The target is bacterial methionine–tRNA ligase.

Target sequence: METITYDDFAKLNIRIGTIVSVETIEGADKLLKLMVDVGEEAPRQILSGIRTFFEDPQELVGKQCPFLINLAPRTIRGLESNGMILAAGDNETFSLLHPAKPLPHGTEVH

Starting nanobody, numbered sequentially along the chain: QVQLQESGGGLVQAGGSLRLSCTTSGRTSILRVLSWFRQAPGEEREFVGAISVRRGSTDYADSVKGRFTISRDNAKNTFYLQMNSLKTEDTAVYYCAAAHVIFFGEPEMYDYWGQGTQVTVSS

In silico complex, binder last:
Amino acid sequence: METITYDDFAKLNIRIGTIVSVETIEGADKLLKLMVDVGEEAPRQILSGIRTFFEDPQELVGKQCPFLINLAPRTIRGLESNGMILAAGDNETFSLLHPAKPLPHGTEVH
Amino acid sequence: QVQLQESGGGLVQAGGSLRLSCTTSGRTSILRVLSWFRQAPGEEREFVGAISVRRGSTDYADSVKGRFTISRDNAKNTFYLQMNSLKTEDTAVYYCAAAHVIFFGEPEMYDYWGQGTQVTVSS
């Protein structure tokens, strides 16, 4: 098992974000477009491949999850993704992660 | 840090079978999903199927479900695409791909790619 230092971990900017809207993307059956409030002036756009785990993706609106917000942007289907939702498991045991109680948008995870 | 190499492509008659191999090397411990994509001339790269690294669970495109099977041989750092009941529309360059995170359908989310192997299905 490869180990890291605290200095390596400290490079990650992980924040509690609130999902403010969710859209499906035509032609991309596995992809969701999330607008996420991470305590910035406007919500961030983050694309995530979690579509198939939710019968109704609108159930995600209002949920809080940890987000890595300093991941290098990617362009997917012509849309920019500015971060990554953190989740657990795989296609059989998938789960989102939520704070035990509501937190201010952008609360640091450390 | 990860290299992928496909082999096993070729010419096969419709109704036939072919097994593709993808050998992984380098820092493979960081991989979470292994996938096959294909691309026919003039088309976008299409998802074929994926296997999760840790649990071995699989997912397949509807167009190949029931005909294609992904499997792994961890001792050889190799995963396979077994293609049965091949049709002429399966003709394409087949690519193996791998990613750090579980995300199956979009090629832009895959971090590592092989060079591709041609599969041609004749009538």

All structures and binding changes described here are computational predictions, and none has been checked by measurement.

The first candidate changes arginine 55 to glycine in the binder's CDR2, and following this mutation the complex is predicted to be more stable. Arg55 lies against target Asp90 and forms a salt bridge with it, whereas Gly55 hardly reaches it. Elsewhere, binder Met109 gains packing against target Arg74. Losing a salt bridge does not explain an improvement, though glycine may let the loop settle with less strain. This design becomes the template, the best so far and the base for further mutations.

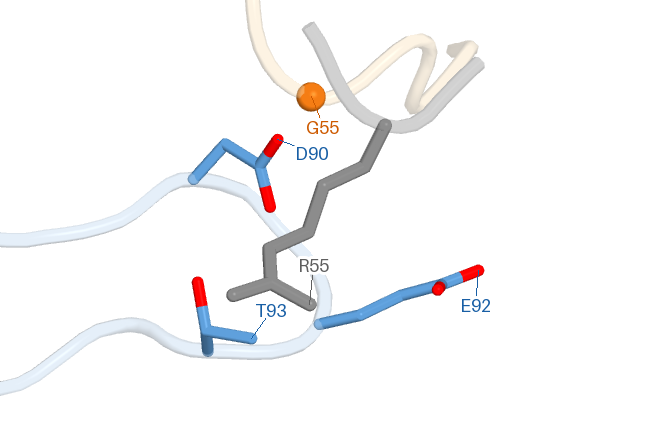
Arginine 55 to glycine near target Asp90, Glu92 and Thr93, with the old side chain gray, the new residue orange and the target blue. In every panel, a dashed line is a polar contact in that particular model; the text counts only contacts that most of the models share.

For aspartate 59 to glutamate, predicted affinity is about level with the template. The longer acid keeps the salt bridge to target Lys30, and binder Ser57 picks up a hydrogen bond to target Asn91. Charge seems to matter more than reach at this CDR2 position. The template keeps Asp59.

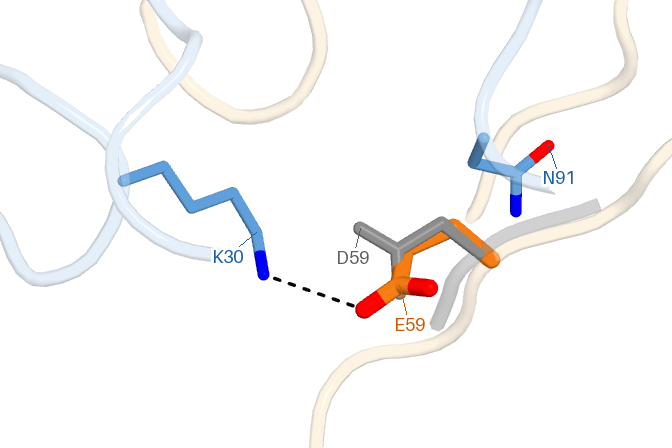
Aspartate 59 to glutamate, beside target Lys30 and Asn91.

Changing aspartate 59 to tyrosine destabilizes the modelled complex. The ring rests against target Lys30 and Asn91, but the salt bridge is gone. Since glutamate is tolerated, the likely cost is the missing negative charge, which aromatic packing does not repay.

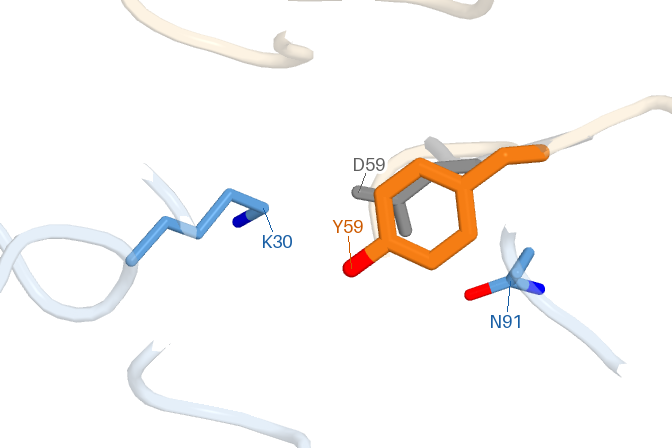
Aspartate 59 to tyrosine, beside target Lys30 and Asn91.

With phenylalanine 103 to leucine and glutamate 106 to phenylalanine, both in CDR3, the complex is predicted to be far less stable. Phe103 sits against target Leu31, Ser48, Gly49 and Ile76, while the smaller leucine only grazes Ser48 and Gly49. Phe106 keeps target Leu31 and Ile76 and adds Ala28 and Lys30, but gives up the salt bridge to Arg77. Either loss could be responsible.

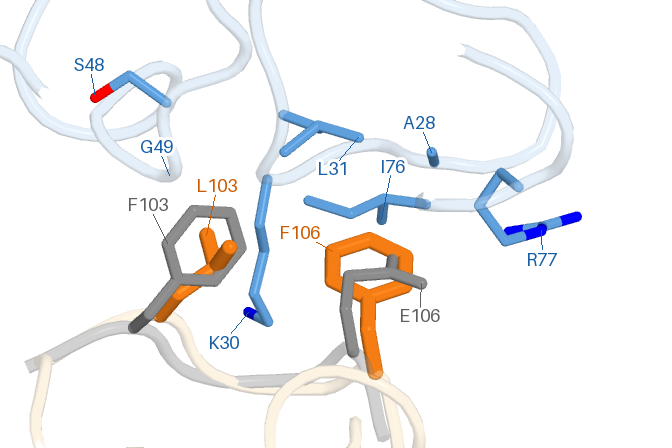
Phenylalanine 103 to leucine and glutamate 106 to phenylalanine, among target Leu31, Ser48, Gly49, Ile76 and Arg77.

For aspartate 59 to lysine with aspartate 111 to glutamine, computed affinity falls far below the template's. In the template, these acids pair with target Lys30 and Arg74 respectively. The candidate cannot be placed reliably on the target, so its contacts are unknown. Reversing one charge and neutralizing the other plausibly undoes both pairings.

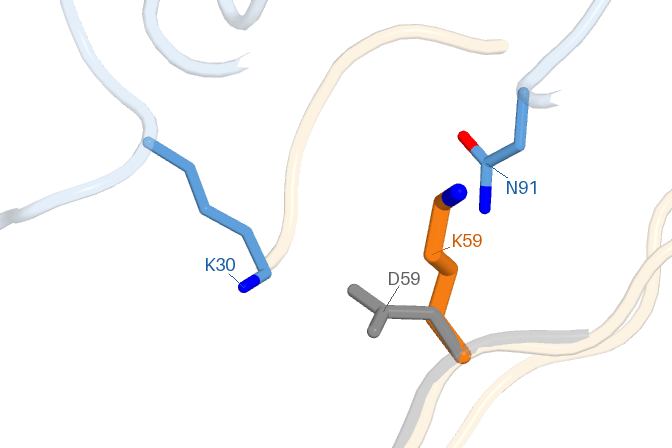
Aspartate 59 to lysine, overlaid on the template's pose near target Lys30 and Asn91.

The predicted outcome of serine 52 to arginine with phenylalanine 103 to lysine is a strongly destabilized complex. Ser52 normally hydrogen-bonds to target Asp90, and Phe103 covers an uncharged patch around target Gly49. No dependable binding geometry emerges for this candidate. Crowding at 52 and burial of a charge at 103 are both possible causes.

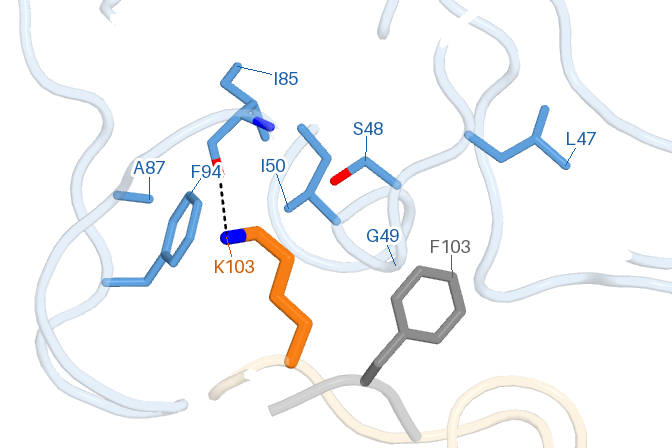
Phenylalanine 103 to lysine, with target Leu47, Ser48, Gly49, Ile50 and Phe94.

After mutation of methionine 109 to tyrosine, the modelled complex is less stable. This CDR3 residue keeps its backbone hydrogen bond to target Arg74 and its contact with Ile76. Tyrosine also reaches target Leu31 and hydrogen-bonds to the Leu47 backbone, but no longer lies against Arg74. Flexible methionine may follow this strand better than a rigid ring can, despite the ring's added contacts.

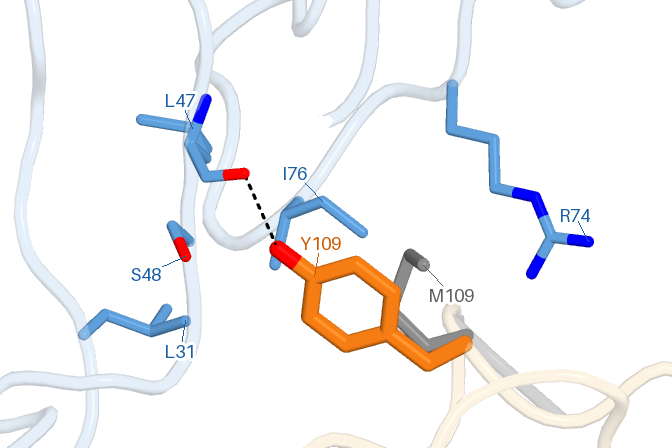
Methionine 109 to tyrosine, with target Leu31, Leu47, Arg74 and Ile76.

For phenylalanine 104 to tyrosine, predicted affinity improves on the template. Both rings lie against target Lys30 and Asn91, so the contacts do not account for the gain. A hydroxyl may simply suit these polar neighbours while preserving the aromatic shape. Tyr104 joins Gly55 in the template.

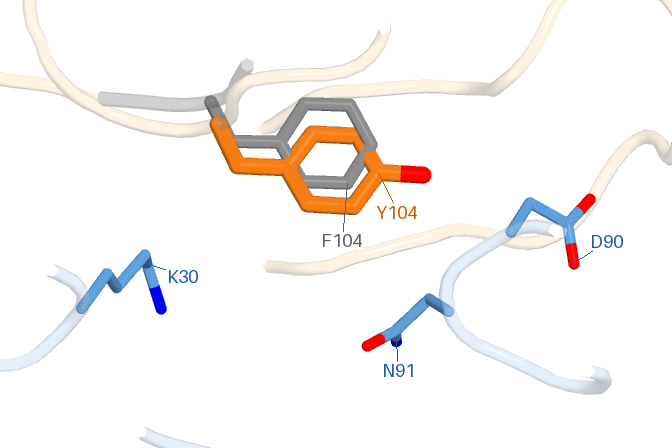
Phenylalanine 104 to tyrosine, near target Lys30, Asp90 and Asn91.

Combining isoleucine 102 to asparagine with glutamate 108 to tryptophan greatly destabilizes the computed complex. In the template, Ile102 leans on target Asp90, while Glu108 touches target Ile76 and bonds through its own backbone to Arg74. The candidate's placement is too uncertain to show new contacts. Lost hydrophobic packing or the bulky indole could each disturb CDR3.

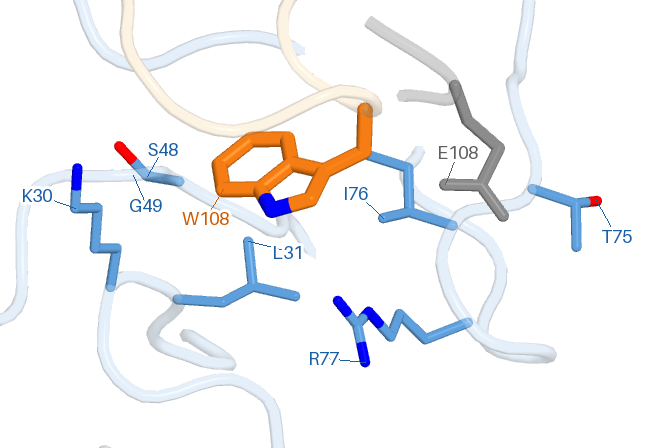
Glutamate 108 to tryptophan, with target residues including Thr75, Ile76 and Arg77.

Following serine 57 to histidine and phenylalanine 103 to leucine, the complex is expected to be much less stable. His57 preserves the hydrogen bond to target Asp90 and the contact with Glu92. Leu103 retains only target Gly49, losing Leu31, Leu47, Ser48 and Ile76. Binder Met109 shifts from target Ile76 to Leu31, and target Asn91 trades a hydrogen bond with the binder's Thr58 backbone for one with Tyr104. Leucine again covers less surface, which makes it the suspect, although it is not tested alone.

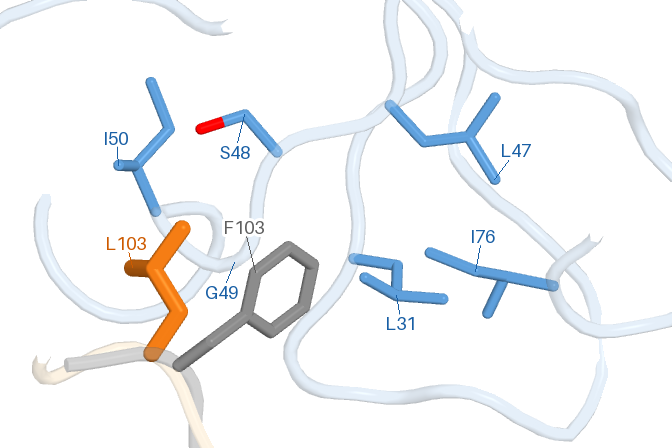
Phenylalanine 103 to leucine, with target Leu31, Leu47, Ser48, Gly49 and Ile76.

For aspartate 59 to tyrosine with methionine 109 to tyrosine, predicted affinity declines steeply, and the binder finds no trustworthy position. The mutations remove the acid facing target Lys30 and the flexible chain along target Arg74 and Ile76. Each is unfavourable alone on the earlier template, so their costs probably compound.

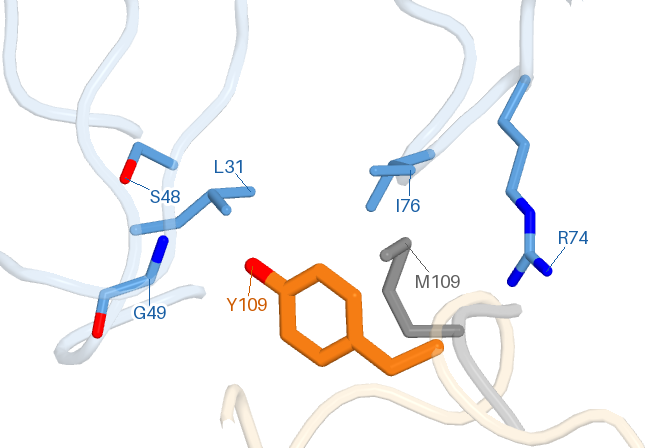
Methionine 109 to tyrosine, overlaid on the template's pose near target Leu31, Arg74 and Ile76.

The computed outcome of serine 52 to arginine with methionine 109 to isoleucine is a large destabilization. Arg52 touches target Asp90 but loses serine's hydrogen bond and forms no salt bridge, despite its complementary charge. Ile109 keeps the backbone bond to target Arg74 and the Ile76 contact, without packing along Arg74. Binder Ser57, Thr58 and Ile102 also lose contacts with target Glu92, Asn91 and Asp90 respectively. Arginine may be pushing this target loop away, but the two mutations cannot be separated.

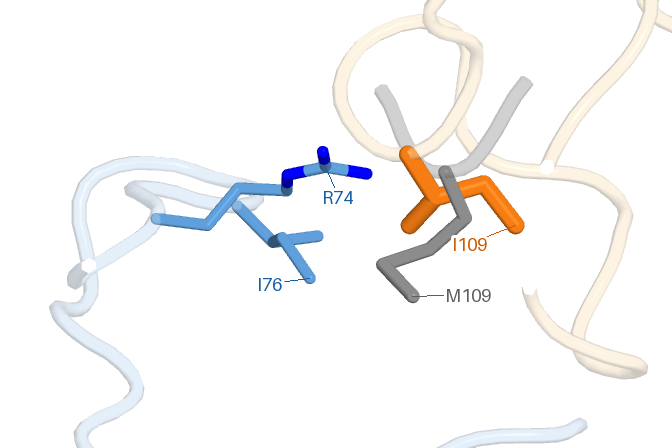
Methionine 109 to isoleucine, beside target Arg74 and Ile76.

After serine 29 to threonine in CDR1, the modelled complex is about equally stable. Either residue merely brushes target Glu2, so the extra methyl group apparently has little to act on. The template keeps Ser29.

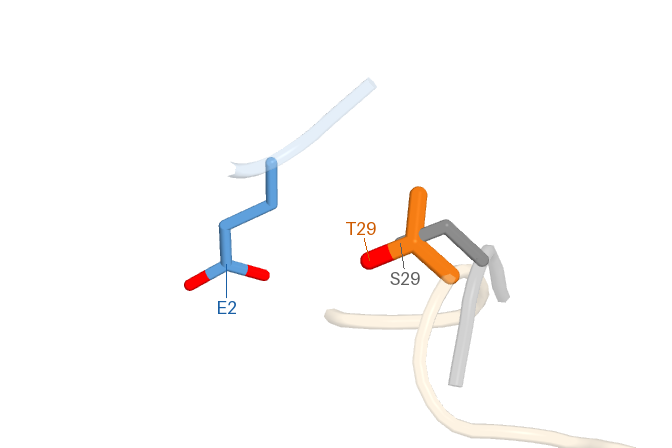
Serine 29 to threonine, near target Glu2.

For glutamate 106 to isoleucine, expected affinity drops below the template's. Isoleucine still meets target Leu31 but loses Ile76 and Arg77, salt bridge included. Elsewhere, binder Ser29 gains a hydrogen bond to target Glu2, and binder Ser57 leaves target Glu92. Glutamate probably suits this position because its methylene groups pack while its tip pairs with arginine, a combination that neither hydrophobic replacement offers.

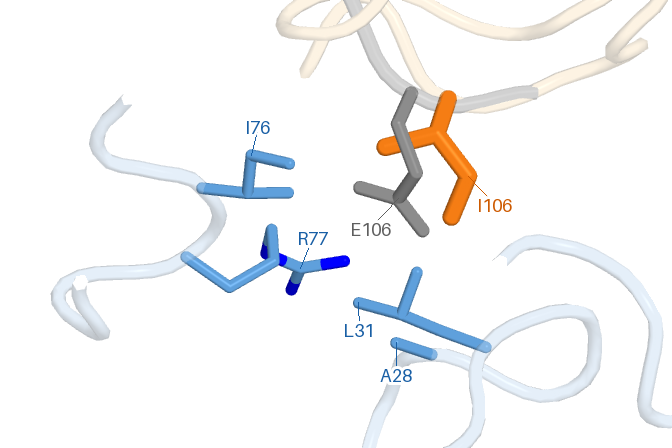
Glutamate 106 to isoleucine, with target Ala28, Leu31, Ile76 and Arg77.

Together, valine 33 to alanine and glycine 105 to alanine are predicted to stabilize the complex. Position 33 in CDR1 has no lasting target contact before or after, while Ala105 gains a contact with target Lys30 that glycine lacks. Binder Phe103 now reaches target Phe53 and Asp90, binder Ser57 moves from target Glu92 to Asn91, and binder Ser52 and Ile102 stop packing against Asp90. The new methyl group may both add contact and stiffen CDR3, but Ala33 could help indirectly, so neither takes sole credit. Both enter the template.

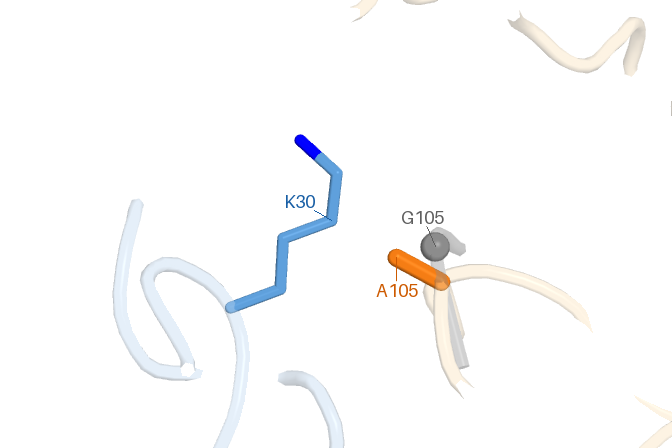
Glycine 105 to alanine, beside target Lys30.

With glycine 55 to proline and aspartate 111 to arginine, the complex is predicted to be far less stable, and its geometry is unresolved. Gly55 only skims target Asp90, but proline could restrict the CDR2 backbone. Arg111 replaces the salt-bridge partner of target Arg74 with a like charge. Either could contribute.

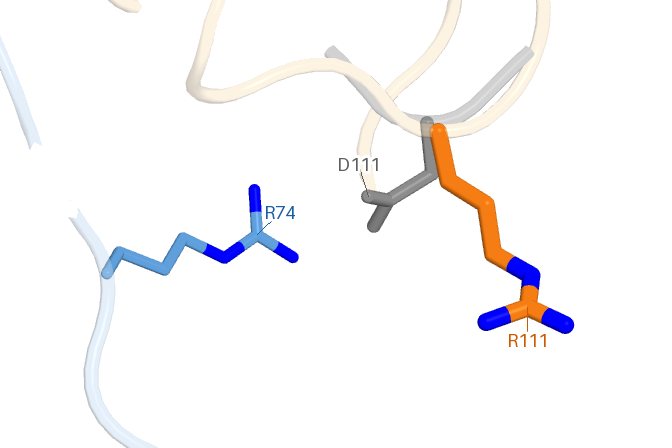
Aspartate 111 to arginine, overlaid on the template's pose beside target Arg74.

For serine 52 to methionine, computed affinity falls sharply from the template. Methionine loses the hydrogen bond to target Asp90 and makes only glancing contact with it and Asn91. Binder Ser57 loses its hold on those same residues, and binder Tyr104 loses a hydrogen bond to the target's Gly49 backbone. This single mutation suggests that a small polar residue at 52 keeps the surrounding interface seated, which also fits both candidates carrying Arg52.

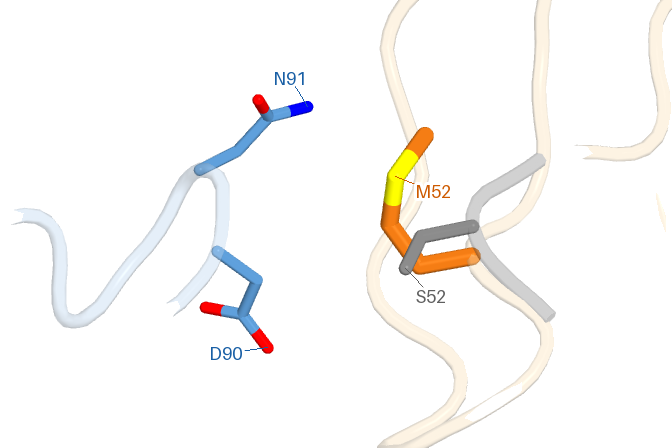
Serine 52 to methionine, near target Asp90 and Asn91.

The best design overall carries valine 33 to alanine, arginine 55 to glycine, phenylalanine 104 to tyrosine and glycine 105 to alanine. It is predicted to bind far better than the starting nanobody, and its interface is modelled with confidence.

Final sequence: QVQLQESGGGLVQAGGSLRLSCTTSGRTSILRALSWFRQAPGEEREFVGAISVRGGSTDYADSVKGRFTISRDNAKNTFYLQMNSLKTEDTAVYYCAAAHVIFYAEPEMYDYWGQGTQVTVSS

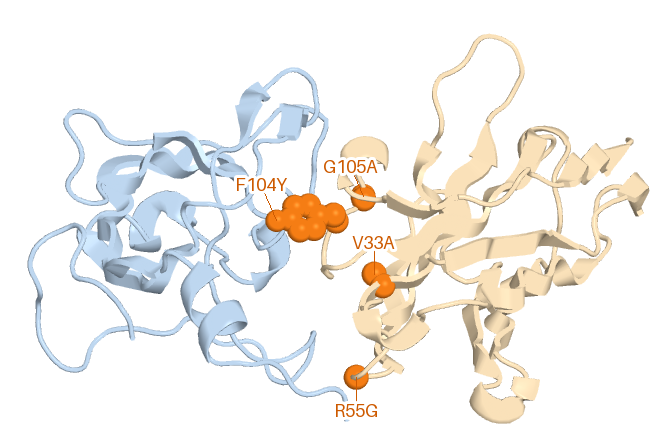
The whole final complex, with the target pale blue, the binder pale orange and side chains that differ from the start as orange spheres.

The predictions favour a binder that meets this target's basic residues with acids: Asp59, or equally glutamate, opposite Lys30, Glu106 opposite Arg77, and Asp111 opposite Arg74. The case for Asp111 rests on paired mutations only. Binder Glu108 and Met109 hold the target's Arg74 strand through backbone hydrogen bonds and packing against Ile76, and methionine is preferred over tyrosine at 109.

In the middle of CDR3, the predictions favour aromatic residues followed by alanine. In the final model, Phe103 lies against target Gly49, Phe53, Asp90, Asn91 and Phe94. Tyr104 now covers target Leu31, Ser48 and Gly49, and Ala105 joins framework Phe47 against target Lys30. Facing target Asp90, small CDR2 residues fare best, with Ser52 and Ser57 supplying hydrogen bonds and glycine at 55. Binder Arg27 pairs with target Glu2, and binder Asp62 sits near the like charge of target Asp29, but neither position has been varied.

The changes to avoid, by these predictions, are long side chains at 52, loss of the acids at 59, 106 and 111, and probably loss of the ring at 103. An extra contact is not by itself a reason to keep a mutation, since the models prefer Met109 to a hydrogen-bonding tyrosine and Gly55 to a salt-bridging arginine.